# Changes to a minibinder against a 3-hydroxyacyl-CoA dehydrogenase

The target was a 3-hydroxyacyl-CoA dehydrogenase from Microbacterium, and the binder was an 80-residue helical minibinder. All structures and binding outcomes here were predicted by computer, not measured.

Target sequence: MWDDDDRRRPVAALPDPEALIRNLARGILEVRAGVREPAQLARFLAQEPYRALVQRATQAAQARRRSGSAPVRPAISILSVRWTAPAADAIEAAVVVRPGDRIRAITMRLEAIGSRWRATDIVVI

Starting design: MDIEEIIERLERADPSELARALVEAARRYVKNGNGDPEERAEVLALVRMFYRQQIRNKRDDRRSRRIKSLLRQIAEYVER

The binder laid helix 3 across the target's β-strands. At one end, binder P37, E38, A41 and A45 met the nonpolar target residues I103, L79, V96 and A94, respectively. Farther along, binder R48 rested on target T107, V123 and I125, while binder R52 formed a salt bridge with target D121. Target R82 paired with binder E42 and touched binder L46 and, on helix 2, A21.

## 1. E38P, A45M, Q53L

With E38P, A45M and Q53L on helix 3, the mutant ranked far worse than the start. No reliable pose emerged. Leucine could not keep the hydrogen bond from binder Q53 to target T84, methionine may have crowded target A94, and proline may have disturbed the helix near target L79. These effects could not be separated.

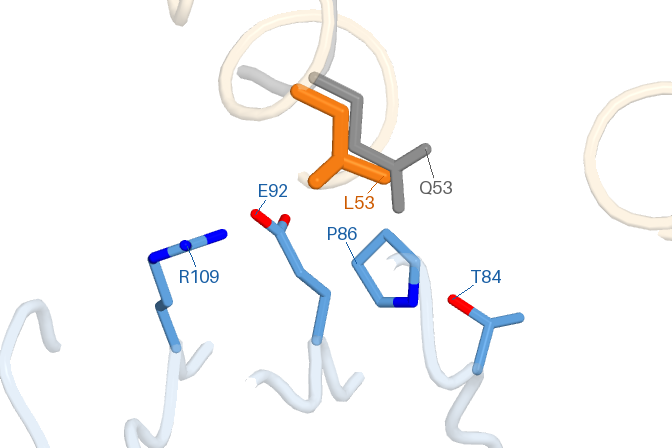
Q53L overlaid on the earlier pose near target T84, P86, E92 and R109, with the old side chain gray, the new one orange and target residues blue. Throughout, dashed lines are the polar contacts of just the one model drawn; the discussion ignores those that don't recur across predictions.

## 2. A21F

A21F, on helix 2, came out far ahead in the prediction and became the running best. Alanine had touched only target R82, whereas phenylalanine also reached target T84. The broad ring probably filled space over the strand. Binder E42 and L46 gained packing on target V96 and A94, although binder R52 and Q53 lost hydrogen bonds to target T107 and T84.

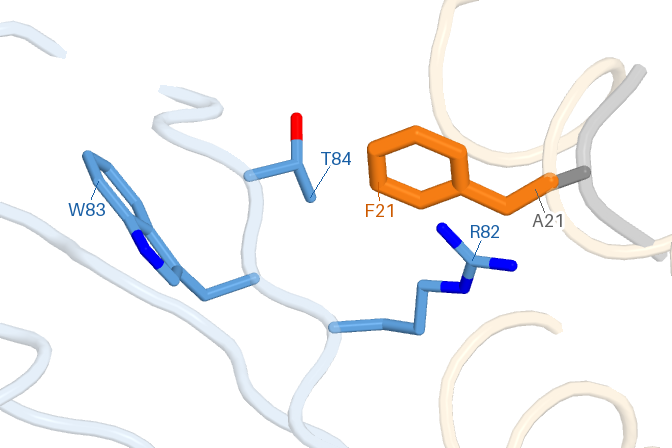
A21F beside target R82, W83 and T84.

## 3. R48V

R48V, on helix 3, scored below the running best. The long arginine had covered target T107, V123 and I125, while valine reached only T107. The binder shifted, making contacts elsewhere but pulling its F21 off target R82 and its A41 off target V96. In this background, arginine's reach seemed to steady the pose.

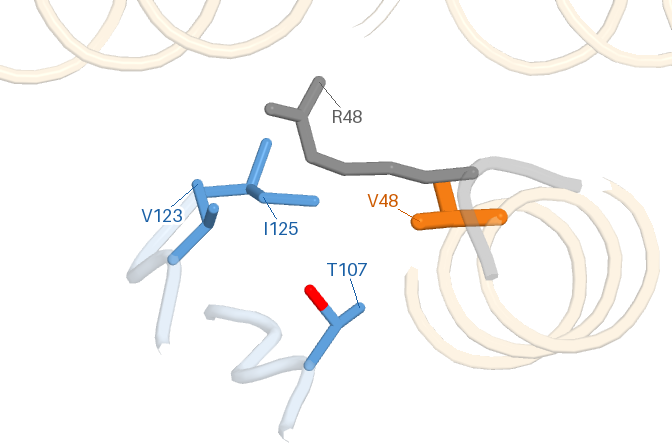
R48V with target T107, V123 and I125.

## 4. E38V, Q53S, R59P

Combining E38V and Q53S on helix 3 with R59P in a loop left predicted affinity about level, and the mutant was not kept. Valine retained contact with target L79 and added target I103, both suitably nonpolar. Serine merely rested against target E92, to which glutamine had hydrogen-bonded. Binder position 59 had no lasting target contact in either form.

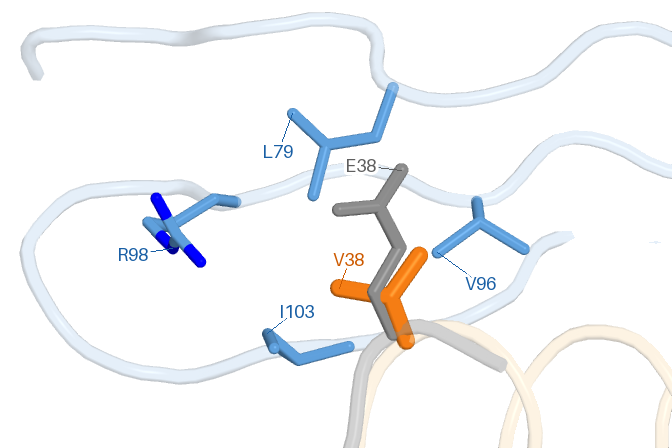
E38V among target L79, V96, R98 and I103.

## 5. E24G, E38D, R48K

With E24G on helix 2 and E38D and R48K on helix 3, predicted affinity fell sharply. Glycine gave up a faint contact with target R82 and may have loosened its helix. Lysine kept target T107 and I125 but missed V123. Aspartate gained a salt bridge to target R98, which did not rescue the combination.

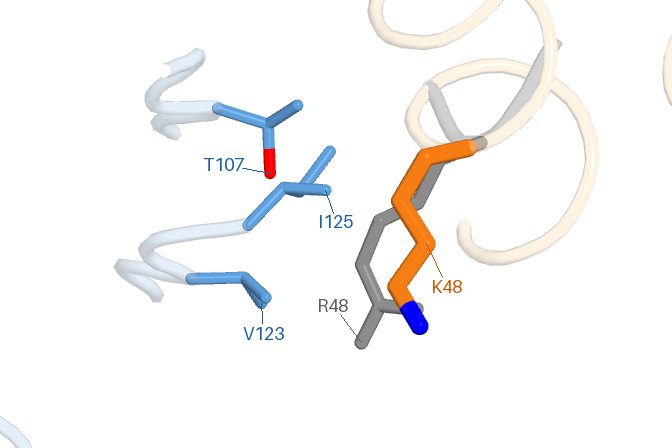
R48K facing target T107, V123 and I125.

## 6. R48V, M49A, Q53S

R48V, M49A and Q53S, all on helix 3, together ranked better and were carried forward. Valine touched target T107, alanine only grazed the area around target E92 and A93 that methionine had covered, and serine lay against E92. Binder L18 gained target T84 and E92, and binder L44 gained target I125.

Shorter side chains may have let both helices settle closer. R48V had lost on its own, so its companions mattered, though neither was tested alone.

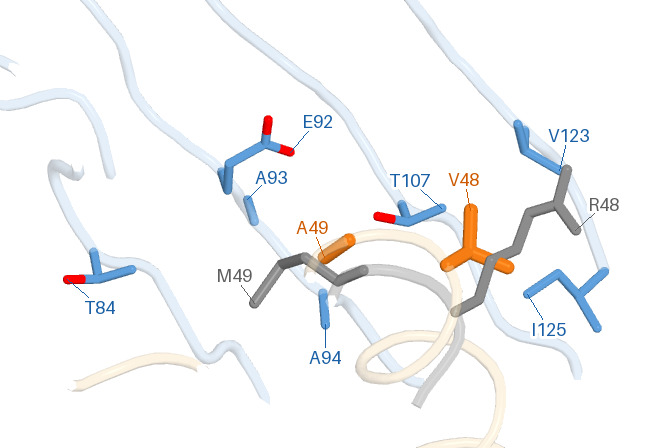
R48V and M49A near target E92, A93, A94, T107, V123 and I125.

## 7. E42K, V48F, R52L

The helix 3 changes E42K, V48F and R52L put the mutant far behind in the prediction. Its placement was uncertain, leaving only the old contacts as clues. Lysine reversed the charge that had paired with target R82, leucine could not form arginine's salt bridges to target E92 and D121, and phenylalanine added bulk over target T107.

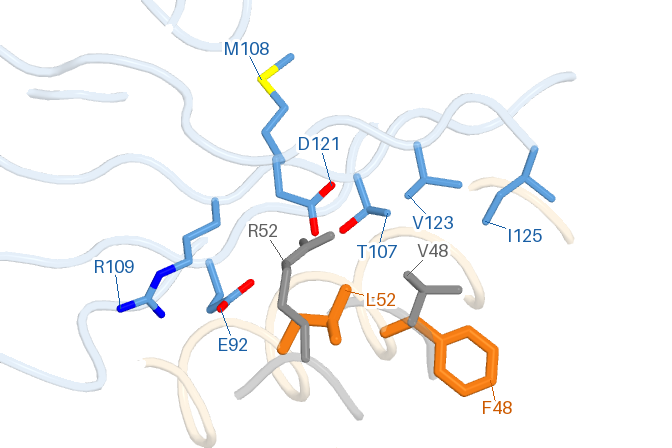
R52L and V48F on the earlier pose, with target E92, T107, D121, V123 and I125.

## 8. L44Y

Predicted affinity dropped steeply with L44Y on helix 3. Leucine had leaned on target I125, but tyrosine found no stable partner. Binder E42 also lost target V96, and binder R52 lost its packing and backbone hydrogen bond with target M108. The rigid ring perhaps upset the seating of the helix.

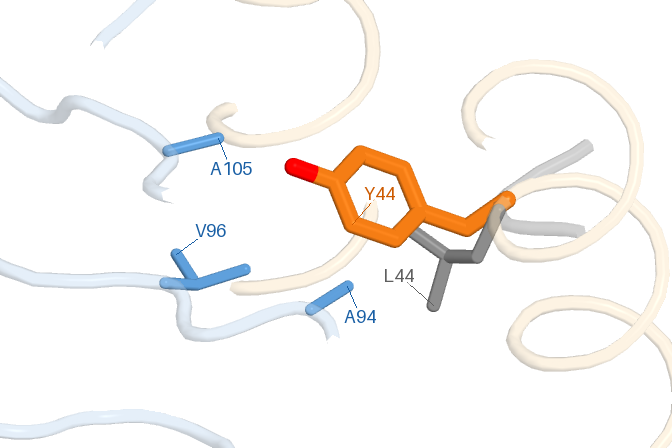
L44Y near target A94, V96 and A105, with the old binder overlaid on the new pose.

## 9. F21W, A49E, R52Y

A mutant carrying F21W on helix 2 and A49E and R52Y on helix 3 scored far below the running best. It could not be placed reliably. Tryptophan may have been too large for the site on target R82, W83 and T84, glutamate may have repelled target E92, and tyrosine lacked arginine's charge.

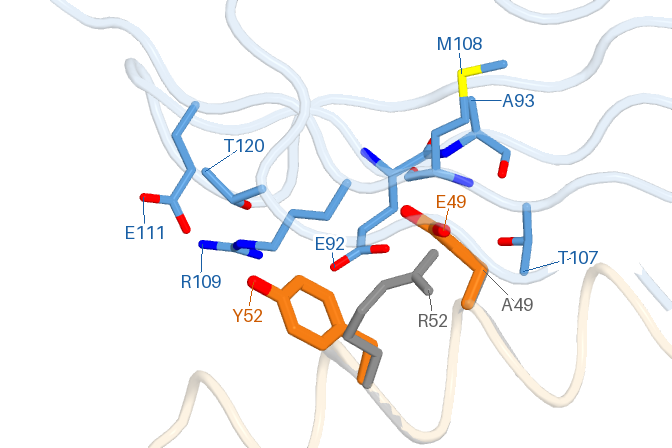
R52Y and A49E on the earlier pose, near target E92, A93, T107, M108 and R109.

## 10. R52Y

R52Y alone ranked far worse than the running best, with no dependable pose. Arginine had bridged target E92 and D121 and hydrogen-bonded to target T107 and the backbone of target M108. A neutral ring presumably could not replace that network. This change was enough to produce a large loss, so the previous mutant said little about F21W or A49E.

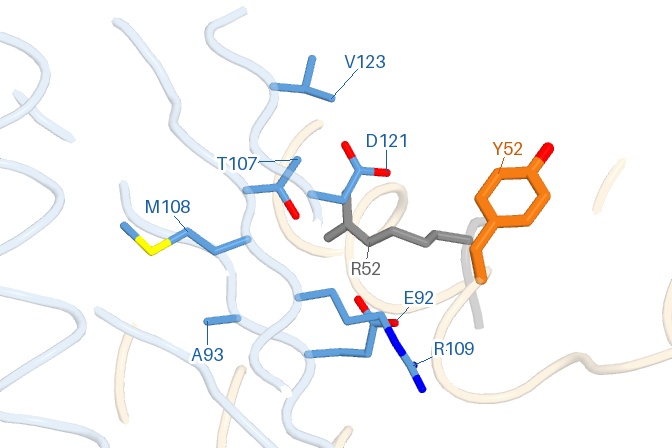
R52Y on the earlier pose, among target E92, T107, M108, R109 and D121.

## 11. E17D, R52L, R56P

E17D on helix 2, with R52L and R56P on helix 3, came out far behind in the prediction. No clear binding arrangement was found. Besides removing binder R52, the changes shortened a hydrogen-bond partner of target T84 and replaced the arginine that paired with target E111 with a helix-breaking proline. Any of these could have contributed.

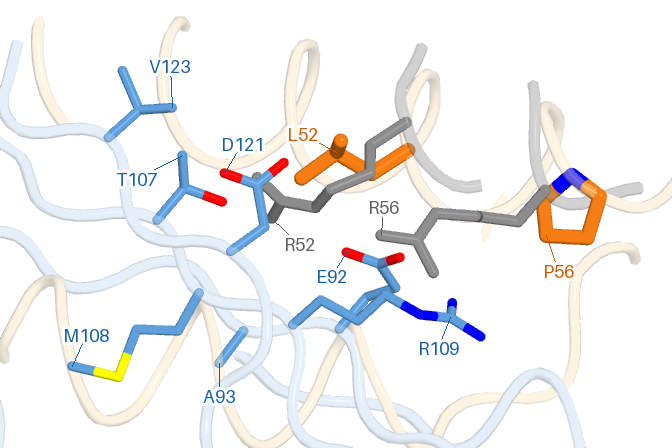
R52L and R56P on the earlier pose, beside target E92, T107, R109 and D121.

## 12. L18M, Y29F, E38V

Predicted affinity rose with L18M and Y29F on helix 2 and E38V on helix 3, making this mutant the running best. Methionine kept target T84 and E92, valine kept target L79, and binder position 29 stayed off the interface, so the direct contacts did not explain the gain.

Elsewhere, binder E42 added a hydrogen bond to target S80, and binder A49 settled on target T107. Binder R52 exchanged target E92 for V123, while binder L44 eased away from target I125.

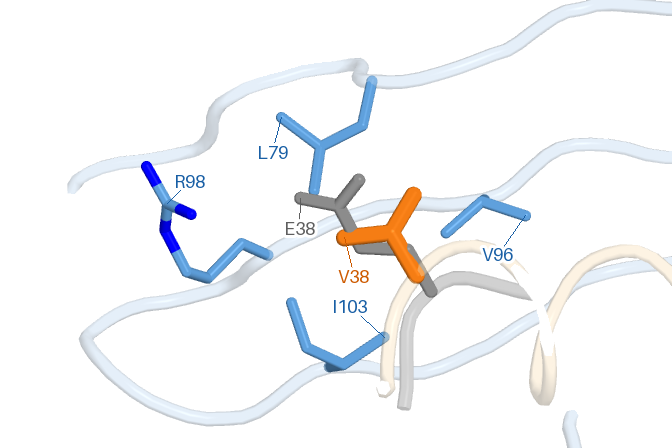
E38V beside target L79, V96, R98 and I103.

## 13. R28K, A45G, V48Q

R28K on helix 2, with A45G and V48Q on helix 3, ranked about the same as the running best and was set aside. Lysine removed a close approach of like charges at target R82, and glutamine added a hydrogen bond to target T107 while keeping valine's packing. Glycine only brushed target A94, where alanine had rested, possibly offsetting those gains.

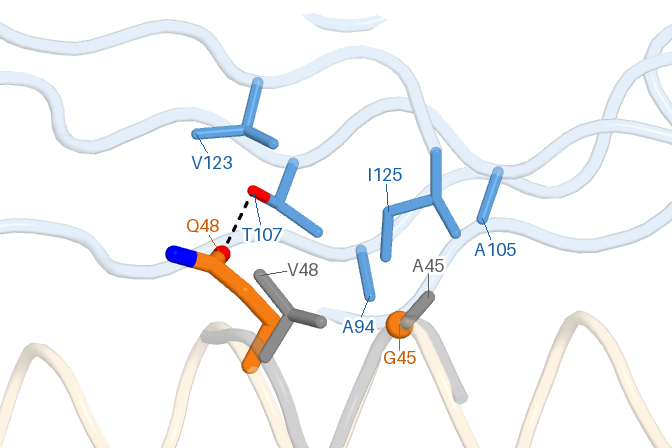
V48Q and A45G over target A94, A105, T107, V123 and I125.

## 14. L44M

L44M, on helix 3, scored about level with the running best and was not adopted. Both side chains only skimmed target I125. Flexible methionine apparently fitted an edge that had not accommodated tyrosine in an earlier background.

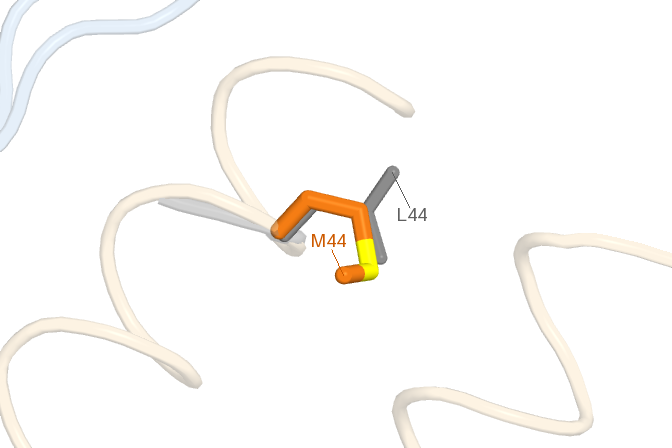
L44M, with no target residue near enough to draw.

## 15. K31R

The helix 2 change K31R left predicted affinity essentially unchanged, and the running best stood. Neither side chain held a contact with the target, and the positive charge was preserved.

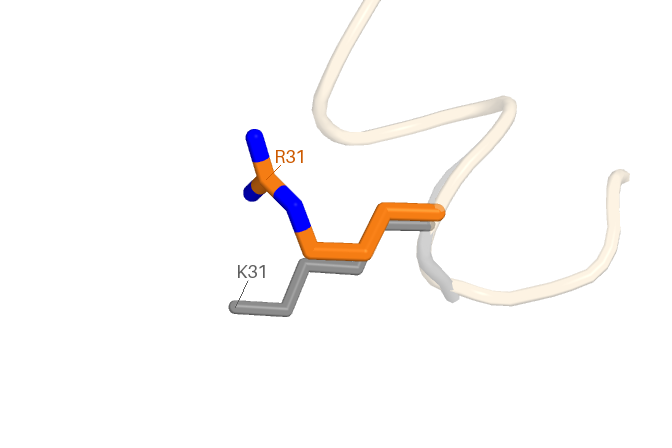
K31R, with no target residue within drawing range.

## 16. Q54D

Q54D, on helix 3, ranked worse than the running best. Neither residue consistently touched the target, so contacts offered no explanation. Aspartate's poor helix-forming tendency or its added charge may have played a part.

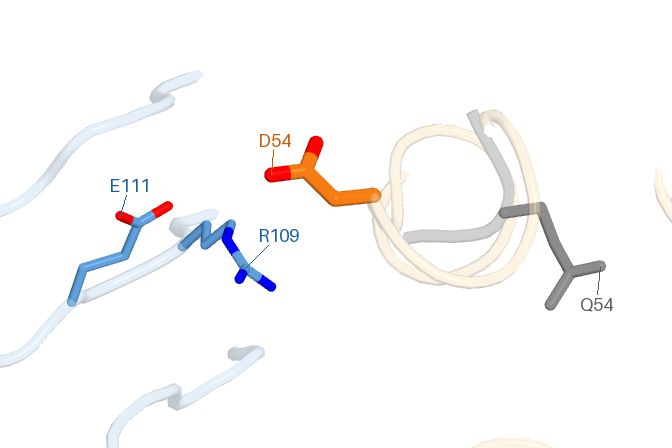
Q54D with target R109 and E111, the old binder overlaid on the new pose.

## 17. F21I, A49M, R52N

With F21I on helix 2 and A49M and R52N on helix 3, the mutant scored far below the running best. Its pose was unresolved. Isoleucine removed the ring that had lain on target R82 and W83, methionine restored bulk near target T107, and asparagine could not form a salt bridge to target D121. Losing arginine was a plausible cause, though not isolated here.

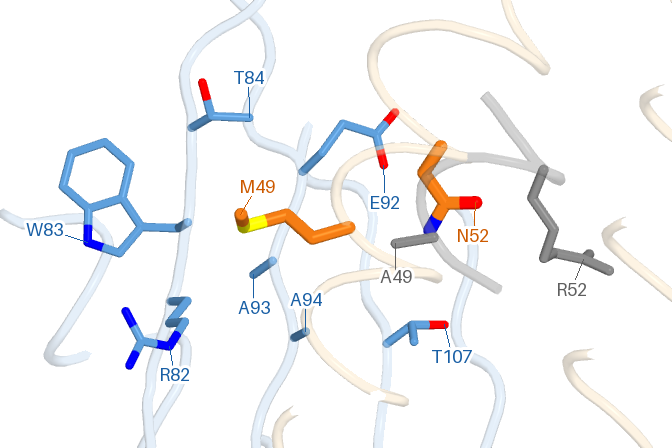
A49M and R52N with target R82, T84, E92, A93, A94 and T107.

## The resulting design

Mutant 12 was the best overall. It carried L18M, A21F, Y29F, E38V, R48V, M49A and Q53S, ranked far better than the start, and had a confidently predicted interface.

Final design: MDIEEIIERLERADPSEMARFLVEAARRFVKNGNGDPVERAEVLALVVAFYRSQIRNKRDDRRSRRIKSLLRQIAEYVER

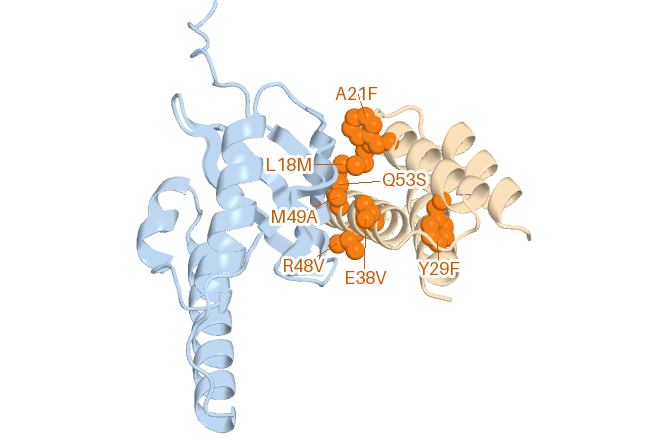
The final complex, with the target pale blue, the binder pale orange and side chains that differ from the start as orange spheres.

## What this target wants from a binder

The predictions favored phenylalanine at binder position 21, against target R82 and W83, and arginine at binder position 52, paired with target D121. Single changes supported both, and every mutant lacking that arginine fell far behind.

Along helix 3, the favored design placed nonpolar V38, A41, A45, L46, V48 and A49 over target L79, V96, A94, T107, V123 and I125. Valine at binder position 48 came out ahead only alongside smaller residues at 49 and 53. Polar contacts bordered this patch: binder E17 with target T84, binder E24 and E42 with target R82, and binder R56 with target E92 and D121. Their separate contributions were not tested.

The predictions favored leucine or methionine over tyrosine at binder position 44, and glutamine over aspartate at 54. They also argued against reversing the charge at binder position 42 or adding proline to helix 3, though that evidence came only from combined changes.